# Reading a Nanobody Interface on a Cupin Domain

One acidic residue stands out on this target: an aspartate in a β-strand, held by a lysine of the binder in the only salt bridge between the two proteins. The target is a cupin domain-containing protein from Myxococcia, and the sequence shown may be just one domain of it. Cupins are known for their compact β-barrel fold.

Target sequence: MADGGSDKPGESRGALGPIATKVLYEDERVRIWDQLIEPGETTGPHHHALPYALVTVEGAPLDVIPVEGFPMMHGSETLSVDLPDRTASVLEAGSYEDARNTGDRPYRAILVEFKQAAQADA

The binder is a nanobody, numbered sequentially along the chain shown.

Starting binder sequence: QVQLVESGGGLVQAGDSLTLSCAASGRTFSIYNMGWFRQHPGKEREFVASINVFTGIKYYADSVKGRFTISRDDVKNMVYLQMNSLKPEDTAVYYCAASTSPISSVAESYFDYWGQGTQVTVSS

The two are predicted to dock like this:
Amino acid sequence: MADGGSDKPGESRGALGPIATKVLYEDERVRIWDQLIEPGETTGPHHHALPYALVTVEGAPLDVIPVEGFPMMHGSETLSVDLPDRTASVLEAGSYEDARNTGDRPYRAILVEFKQAAQADA
Amino acid sequence: QVQLVESGGGLVQAGDSLTLSCAASGRTFSIYNMGWFRQHPGKEREFVASINVFTGIKYYADSVKGRFTISRDDVKNMVYLQMNSLKPEDTAVYYCAASTSPISSVAESYFDYWGQGTQVTVSS
Repeated sequence: MADGGSDKPGESRGALGPIATKVLYEDERVRIWDQLIEPGETTGPHHHALPYALVTVEGAPLDVIPVEGFPMMHGSETLSVDLPDRTASVLEAGSYEDARNTGDRPYRAILVEFKQAAQADA
Repeated sequence: QVQLVESGGGLVQAGDSLTLSCAASGRTFSIYNMGWFRQHPGKEREFVASINVFTGIKYYADSVKGRFTISRDDVKNMVYLQMNSLKPEDTAVYYCAASTSPISSVAESYFDYWGQGTQVTVSS
């Protein structure tokens, strides 16, 4: 049995990771992320379990890449996206994807995940 | 009510360029996204490209990245698909599509309005 000193074996690092870089804020209604993807880098494979807003601060062309063995909501092929600075969009939950910055400058965004309002009184 | 009318299809040779146009009319103020899908003979309709009419965010299928460019004339409610370096594999009926949902997606079910389609045939 592998006990590499962690509850997260090496496969977990390569399987699915966080949707973005760092959690900035979280409560029962929302989770807000900072996202930075350097030129040529990727987010790593991840799953959008919640609907979210994507607010691009500094845009770049991205390739949105399917994760092997998982469905991508946008089809089974890589989707290229040109994201201008200072734009916003709302996206549905469900996609398993990776994202690569194919441009020459850092990509910076804020992601706001919307939690379901399961009648929790806040 | 939104109507979409495509034009610009035809028969071309591999390596040629072609521009498809889509004119939107009717209650166009409710449109959030416009784009193009295509259907190869005997296959399901697939996403090609789209543009968010407010933000300018553009989406492309990997198979057309670097060869096709989507653009919009904001004044005329026209969307264009510039298709360069055409290949026989691009042969399909191309459909213009529009979405009135504020939620962004490229899935076919997201698009509410469709044109009749225009045939593009690329011979080798």

The aspartate is target D63, and its partner is binder K65, in the framework. Nearby, binder F47 rests against target L79. The backbones of binder K58, Y60 and D62 hydrogen-bond with those of target D82, S80 and T78, while CDR3 lies along target V90, L91 and E92. Structures and outcomes here are all computed: a prediction model scores each interface, and no experiment has confirmed any of it.

Each mutant below starts from the best design so far. Try answering before reading on.

## CDR2 along the L79 to D82 strand

Q: Binder Y59, in CDR2, lies against target L79 and V81. Binder S105, in CDR3, only grazes target H74. Predict the consequence of Y59H + S105A for target engagement.

A: Probably much weaker engagement, so the best design so far stays as it is. The model no longer settles on a clear way of docking. Histidine is smaller and more polar than tyrosine, which may suit L79 and V81 less well, but the two mutations came together and neither can be blamed alone.

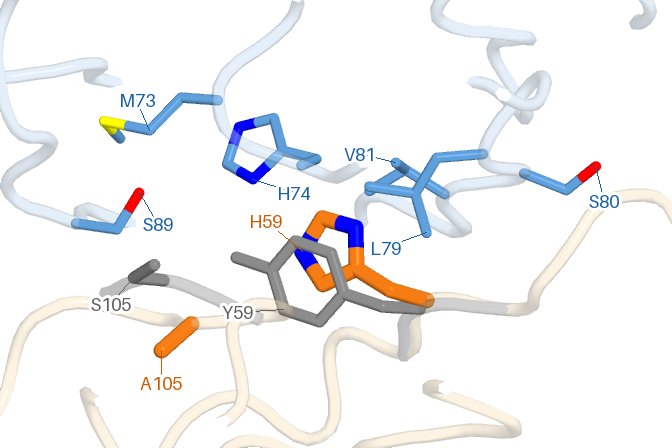
Y59H + S105A laid onto the earlier design's pose, near target L79, V81 and H74; old side chains are gray, new ones orange and target residues blue. Here and below, any dashes link polar atoms that lie close in one sampled model; the description keeps to bonds found in a majority of the models.

Q: Binder I57, in CDR2, sits against target L83 and T87. Evaluate I57M: better binder, worse binder, or equivalent?

A: A much worse binder, by prediction, and the mutation is dropped. No dependable placement emerges, so there are no new contacts to read. Methionine is also apolar, so greasiness alone does not seem to be enough; its longer, more flexible shape may fit this spot poorly.

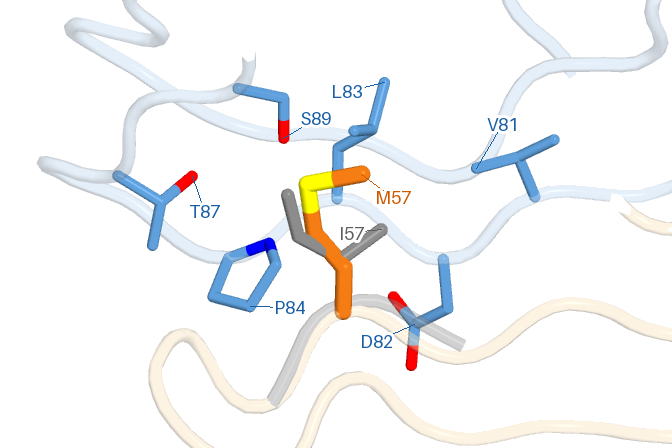
I57M beside target L83 and T87.

Q: The backbone of binder K58, in CDR2, hydrogen-bonds with the backbone of target D82. Binder A107, in CDR3, just reaches target M73. Is the K58A + A107M variant an improvement over the best design so far for binding the target?

A: No, it's predicted to be a large step backward, and neither mutation is kept. The modelled complex loses its definition. Alanine still has a backbone that could form the bond, so the contacts do not explain the result, and the paired mutations cannot be separated.

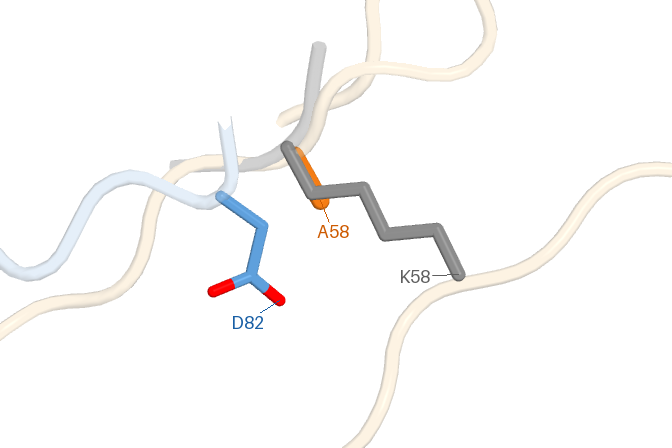
K58A, from the K58A + A107M mutant, laid onto the earlier design's pose near target D82.

Q: K58 still has its backbone bond to target D82, and its neighbor G56 lightly meets target P84. Could G56I + K58H boost the avidity of the binder for the target?

A: No, the prediction is for plainly weaker binding, and the best design so far is unchanged. Again the model finds no firm arrangement. Isoleucine adds bulk where glycine had none, while histidine replaces a longer, more strongly basic side chain. Either change could matter, and this mutant cannot say which.

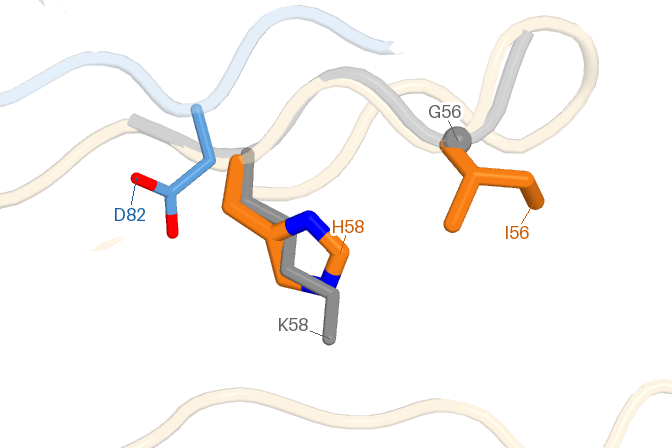
K58H and G56I, with target D82.

Q: Now position 58 changes alone, from the same lysine with the same backbone bond to target D82. Suppose K58Q were introduced into the binder. What would happen to its binding?

A: It would probably weaken greatly, so K58 stays. The docking is once more unresolved. Glutamine is polar and fairly long but uncharged, so the lysine's positive charge near acidic D82 may help, although no direct contact between the two side chains is seen.

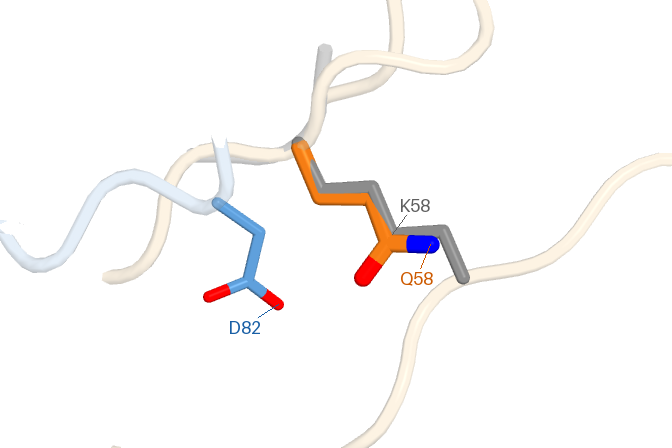
K58Q laid onto the earlier design's pose, near target D82.

## CDR3 beside V90 to E92

Q: Binder I103, in CDR3, lies against target V90, L91 and E92. Predict the consequence of I103L for target engagement.

A: Probably no real change in engagement, and isoleucine is retained. L103 keeps V90 and E92 but gives up L91, and I57 loses its contact with target T87. Leucine and isoleucine are similar in size and greasiness, which may be why the swap is tolerated.

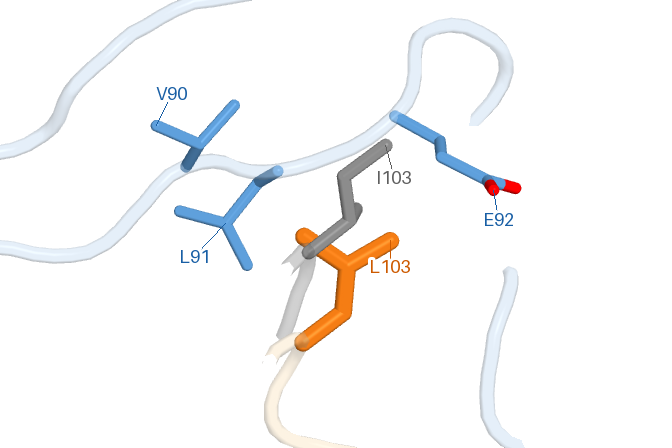
I103L beside target V90, L91 and E92.

Q: Binder S105 is back, still only grazing target H74. Evaluate S105N: better binder, worse binder, or equivalent?

A: A much better binder, by prediction, and N105 is carried forward. The new side chain makes only slight contact with target M73 and E92. Asparagine is larger and can reach further than serine, but such light touches do not account for so large a gain.

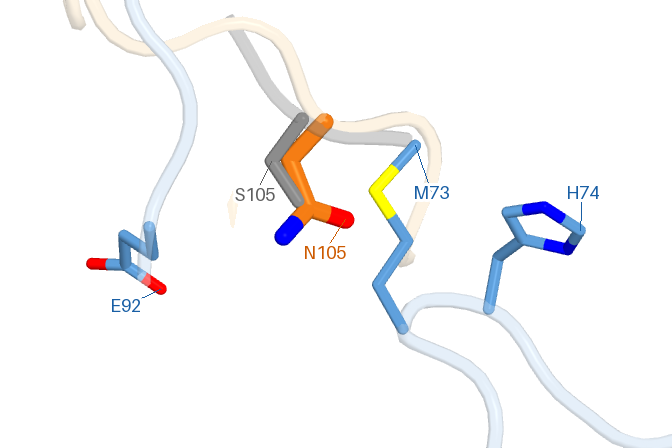
S105N near target M73, H74 and E92.

## CDR2 near T87, and CDR1

Q: Binder T55, in CDR2, rests against target T87. Is the T55V variant an improvement over the best design so far for binding the target?

A: Yes, a plain improvement is predicted, and V55 joins N105 in the best design so far. V55 meets the same T87, while binder Y110, in CDR3, loses its packing against target E92. Valine is about threonine's size but lacks the hydroxyl, so a less polar surface may suit this contact.

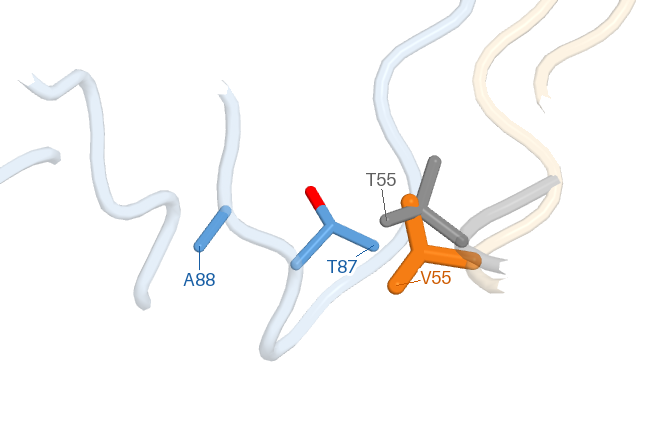
T55V beside target T87 and A88.

Q: Binder F29, in CDR1, and F54, in CDR2, have no steady contact with the target. Could F29D + F54R boost the avidity of the binder for the target?

A: Yes, the prediction is for plainly stronger binding, and both mutations are carried forward. Neither D29 nor R54 touches the target steadily, though Y110 regains its packing against target E92. The contacts do not show how these two charged residues help, or whether both are needed.

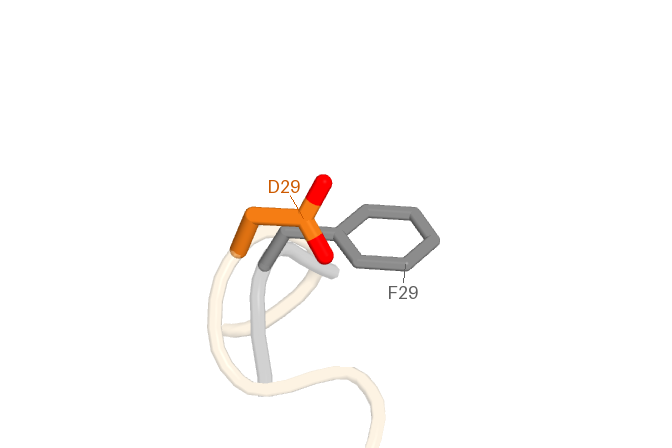
F29D, from the F29D + F54R mutant, with no target residue close enough to be drawn.

## The two loops together

Q: The backbone bond from K58 to target D82 persists, and Y110 both hydrogen-bonds to target E92 and packs against it. Suppose K58D + Y110I were introduced into the binder. What would happen to its binding?

A: It would probably weaken greatly, and both original residues stay. No reliable pose remains. D58 would put a negative charge near acidic D82, and I110 cannot offer a side-chain hydrogen bond to E92; the pair leaves open which loss matters more.

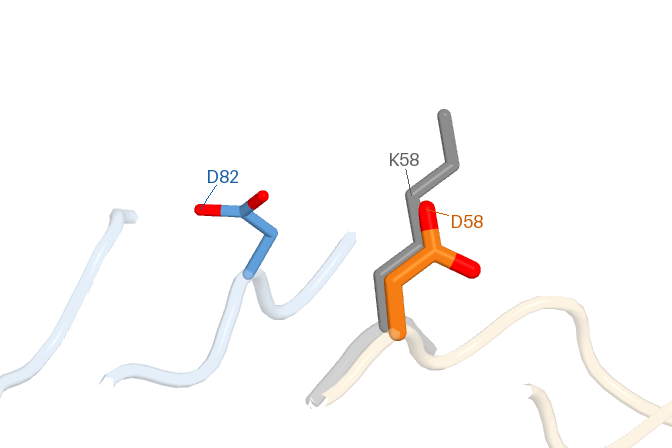
K58D, from the K58D + Y110I mutant, near target D82.

Q: In the best design so far, I57 fits against target L83, P84 and T87. Predict the consequence of I57S for target engagement.

A: Probably much weaker engagement, so isoleucine remains. S57 has only faint contact with target D82, L83 and P84. Elsewhere, binder D62 comes close to the like-charged D63 of the target, and S104 loses both its backbone bond to V90 and its packing on L91. Serine is probably too small and polar to replace isoleucine's apolar surface.

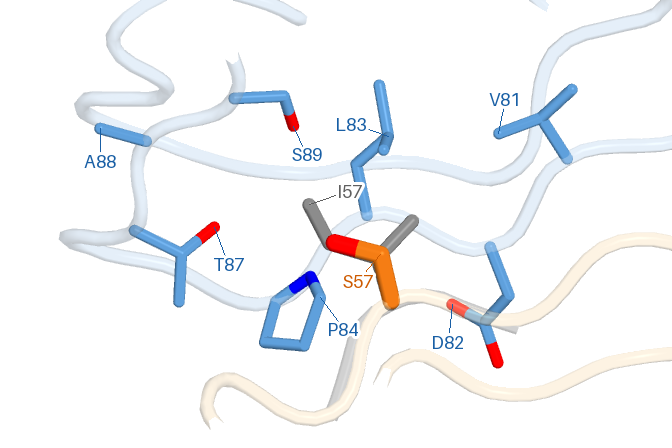
I57S beside target L83, P84 and T87.

Q: V55 lies against target T87. Binder S104, in CDR3, has a backbone-to-backbone hydrogen bond with target V90 and also packs against L91. Evaluate V55L + S104V: better binder, worse binder, or equivalent?

A: A much worse binder, by prediction, and neither mutation is kept. L55 only skims target P84, T87, A88 and S89. V104 still meets L91, but the backbone bond to V90 is gone. Both new side chains are bulkier, which may disturb the fit, but their effects cannot be told apart.

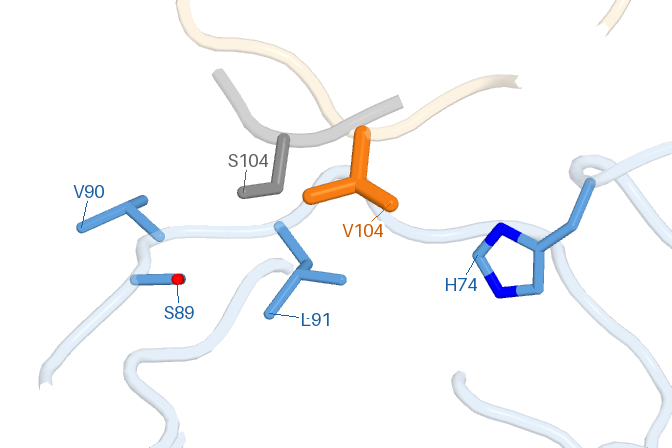
S104V, from the V55L + S104V mutant, near target V90 and L91.

## CDR3 over H74, L79 and L91

Q: Binder V106, in CDR3, nestles against target H74 and L79. Is the V106D variant an improvement over the best design so far for binding the target?

A: No, it's predicted to be a large step backward, and valine stays. D106 barely meets L79 and loses H74, while S104 no longer packs against L91. A charged side chain is a likely mismatch for apolar L79.

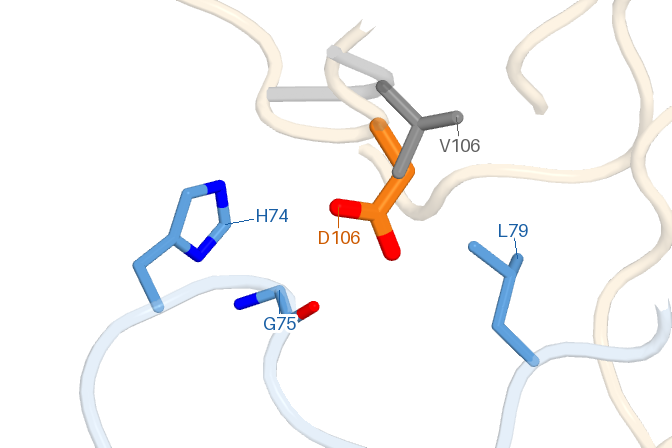
V106D beside target H74 and L79.

Q: S104 keeps its backbone bond to target V90 and its contact with L91. Could S104I boost the avidity of the binder for the target?

A: No, weaker binding is predicted, plainly though not drastically, and the serine is kept. I104 packs against target S89 instead, the backbone bond to V90 disappears, and D62 again nears the like-charged D63. Isoleucine's bulk may not fit where serine did.

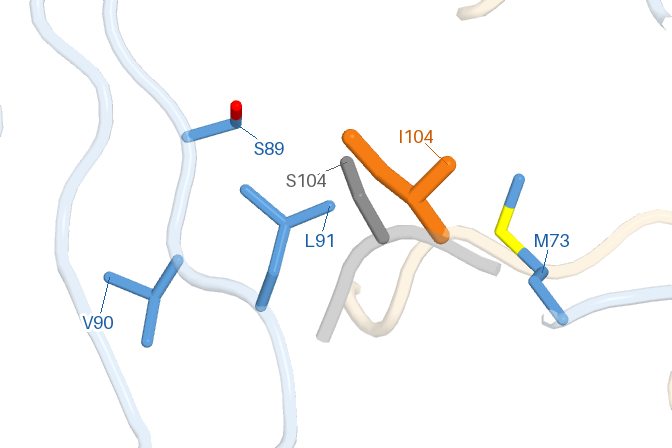
S104I beside target S89, V90 and L91.

Q: The same serine, with the same two contacts, can also become a long, charged residue. Suppose S104K were introduced into the binder. What would happen to its binding?

A: It would probably weaken greatly, and S104 remains. K104 still packs against target L91 but lacks the backbone bond to V90. The side chain of N105 gains a hydrogen bond to the backbone of target M73, yet I103 loses V90, and Y110 loses both its contacts with E92. Lysine's size may be what disturbs the loop.

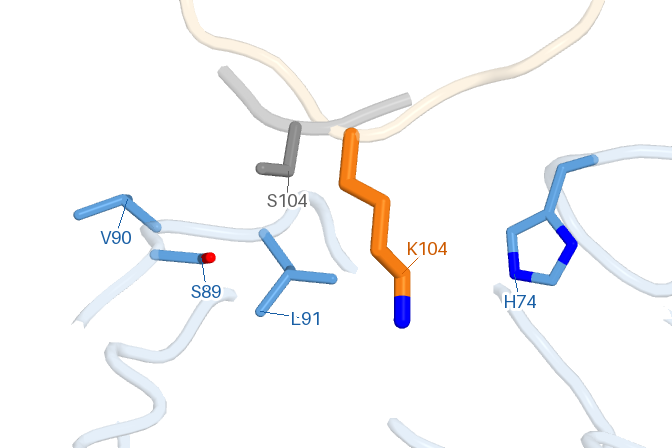
S104K near target V90 and L91.

Q: I103 spans target V90, L91 and E92. Predict the consequence of I103Y for target engagement.

A: Probably much weaker engagement, so isoleucine stays. Y103 keeps only L91 of the three. The large aromatic ring is probably too big for a place where a medium-sized aliphatic side chain fits.

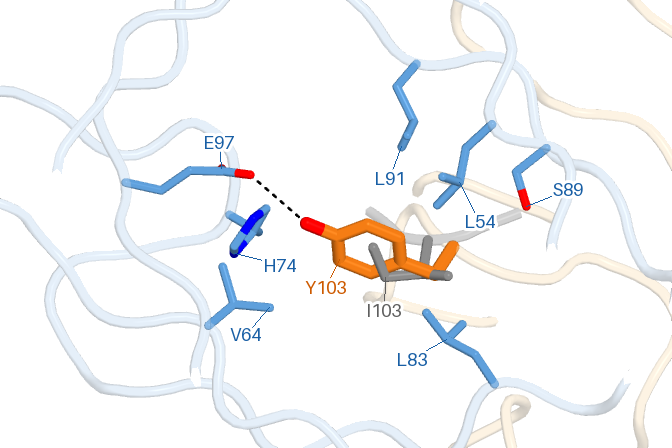
I103Y near target L91 and S89, with the old binder laid onto the new pose.

## The tyrosine over L79 and V81

Q: Y59 still lies against target L79 and V81. Evaluate Y59R: better binder, worse binder, or equivalent?

A: A plainly worse binder, by prediction, and the tyrosine stays. R59 keeps V81 but loses L79. Arginine brings a charge and no aromatic ring, probably a poorer match for these two apolar residues.

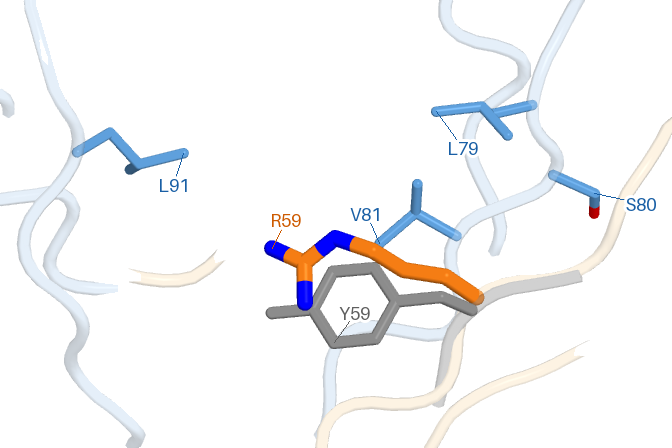
Y59R beside target L79 and V81.

## The final design

The overall best is the starting nanobody with F29D, F54R, T55V and S105N, and it is predicted to bind far better than the start.

Final binder sequence: QVQLVESGGGLVQAGDSLTLSCAASGRTDSIYNMGWFRQHPGKEREFVASINVRVGIKYYADSVKGRFTISRDDVKNMVYLQMNSLKPEDTAVYYCAASTSPISNVAESYFDYWGQGTQVTVSS

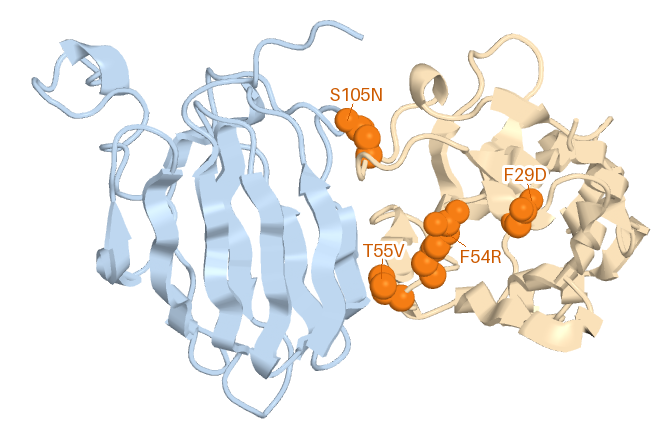
The whole final complex, target pale blue and binder pale orange, with the side chains that differ from the start as orange spheres.

## What this target wants from a binder

The predictions favor a binder that lines up with the target's strands through its backbone and fills the gaps with well-sized apolar side chains.

In CDR2, they favor isoleucine at 57 against L83, P84 and T87; both methionine and serine fare much worse there. Tyrosine at 59 suits L79 and V81 better than arginine, and histidine was tried only in company. Lysine at 58 is best kept. Glutamine alone is predicted to be very costly, and alanine, histidine and aspartate all fail alongside other mutations, though the contacts do not fully show why. At 55, valine is favored over threonine against T87, while leucine remains unresolved.

In CDR3, position 103 wants a medium-sized aliphatic residue: isoleucine and leucine are predicted to be level, while tyrosine is too much. Serine at 104 goes with the backbone bond to V90, which is missing in every replacement tried. Asparagine is favored over serine at 105, for reasons the contacts leave unclear. Valine at 106 suits H74 and L79, and aspartate there is best avoided. Tyrosine at 110 is worth keeping for E92, though its replacement was never tested alone.

The charged pair at 29 and 54 is favored only as a pair. F47, Y60, D62 and K65 were never varied, so their value is inferred from their contacts, above all the salt bridge from K65 to D63. Taken together, the predictions advise against adding bulk at 104, placing charge against L79, or shrinking the isoleucine at 57.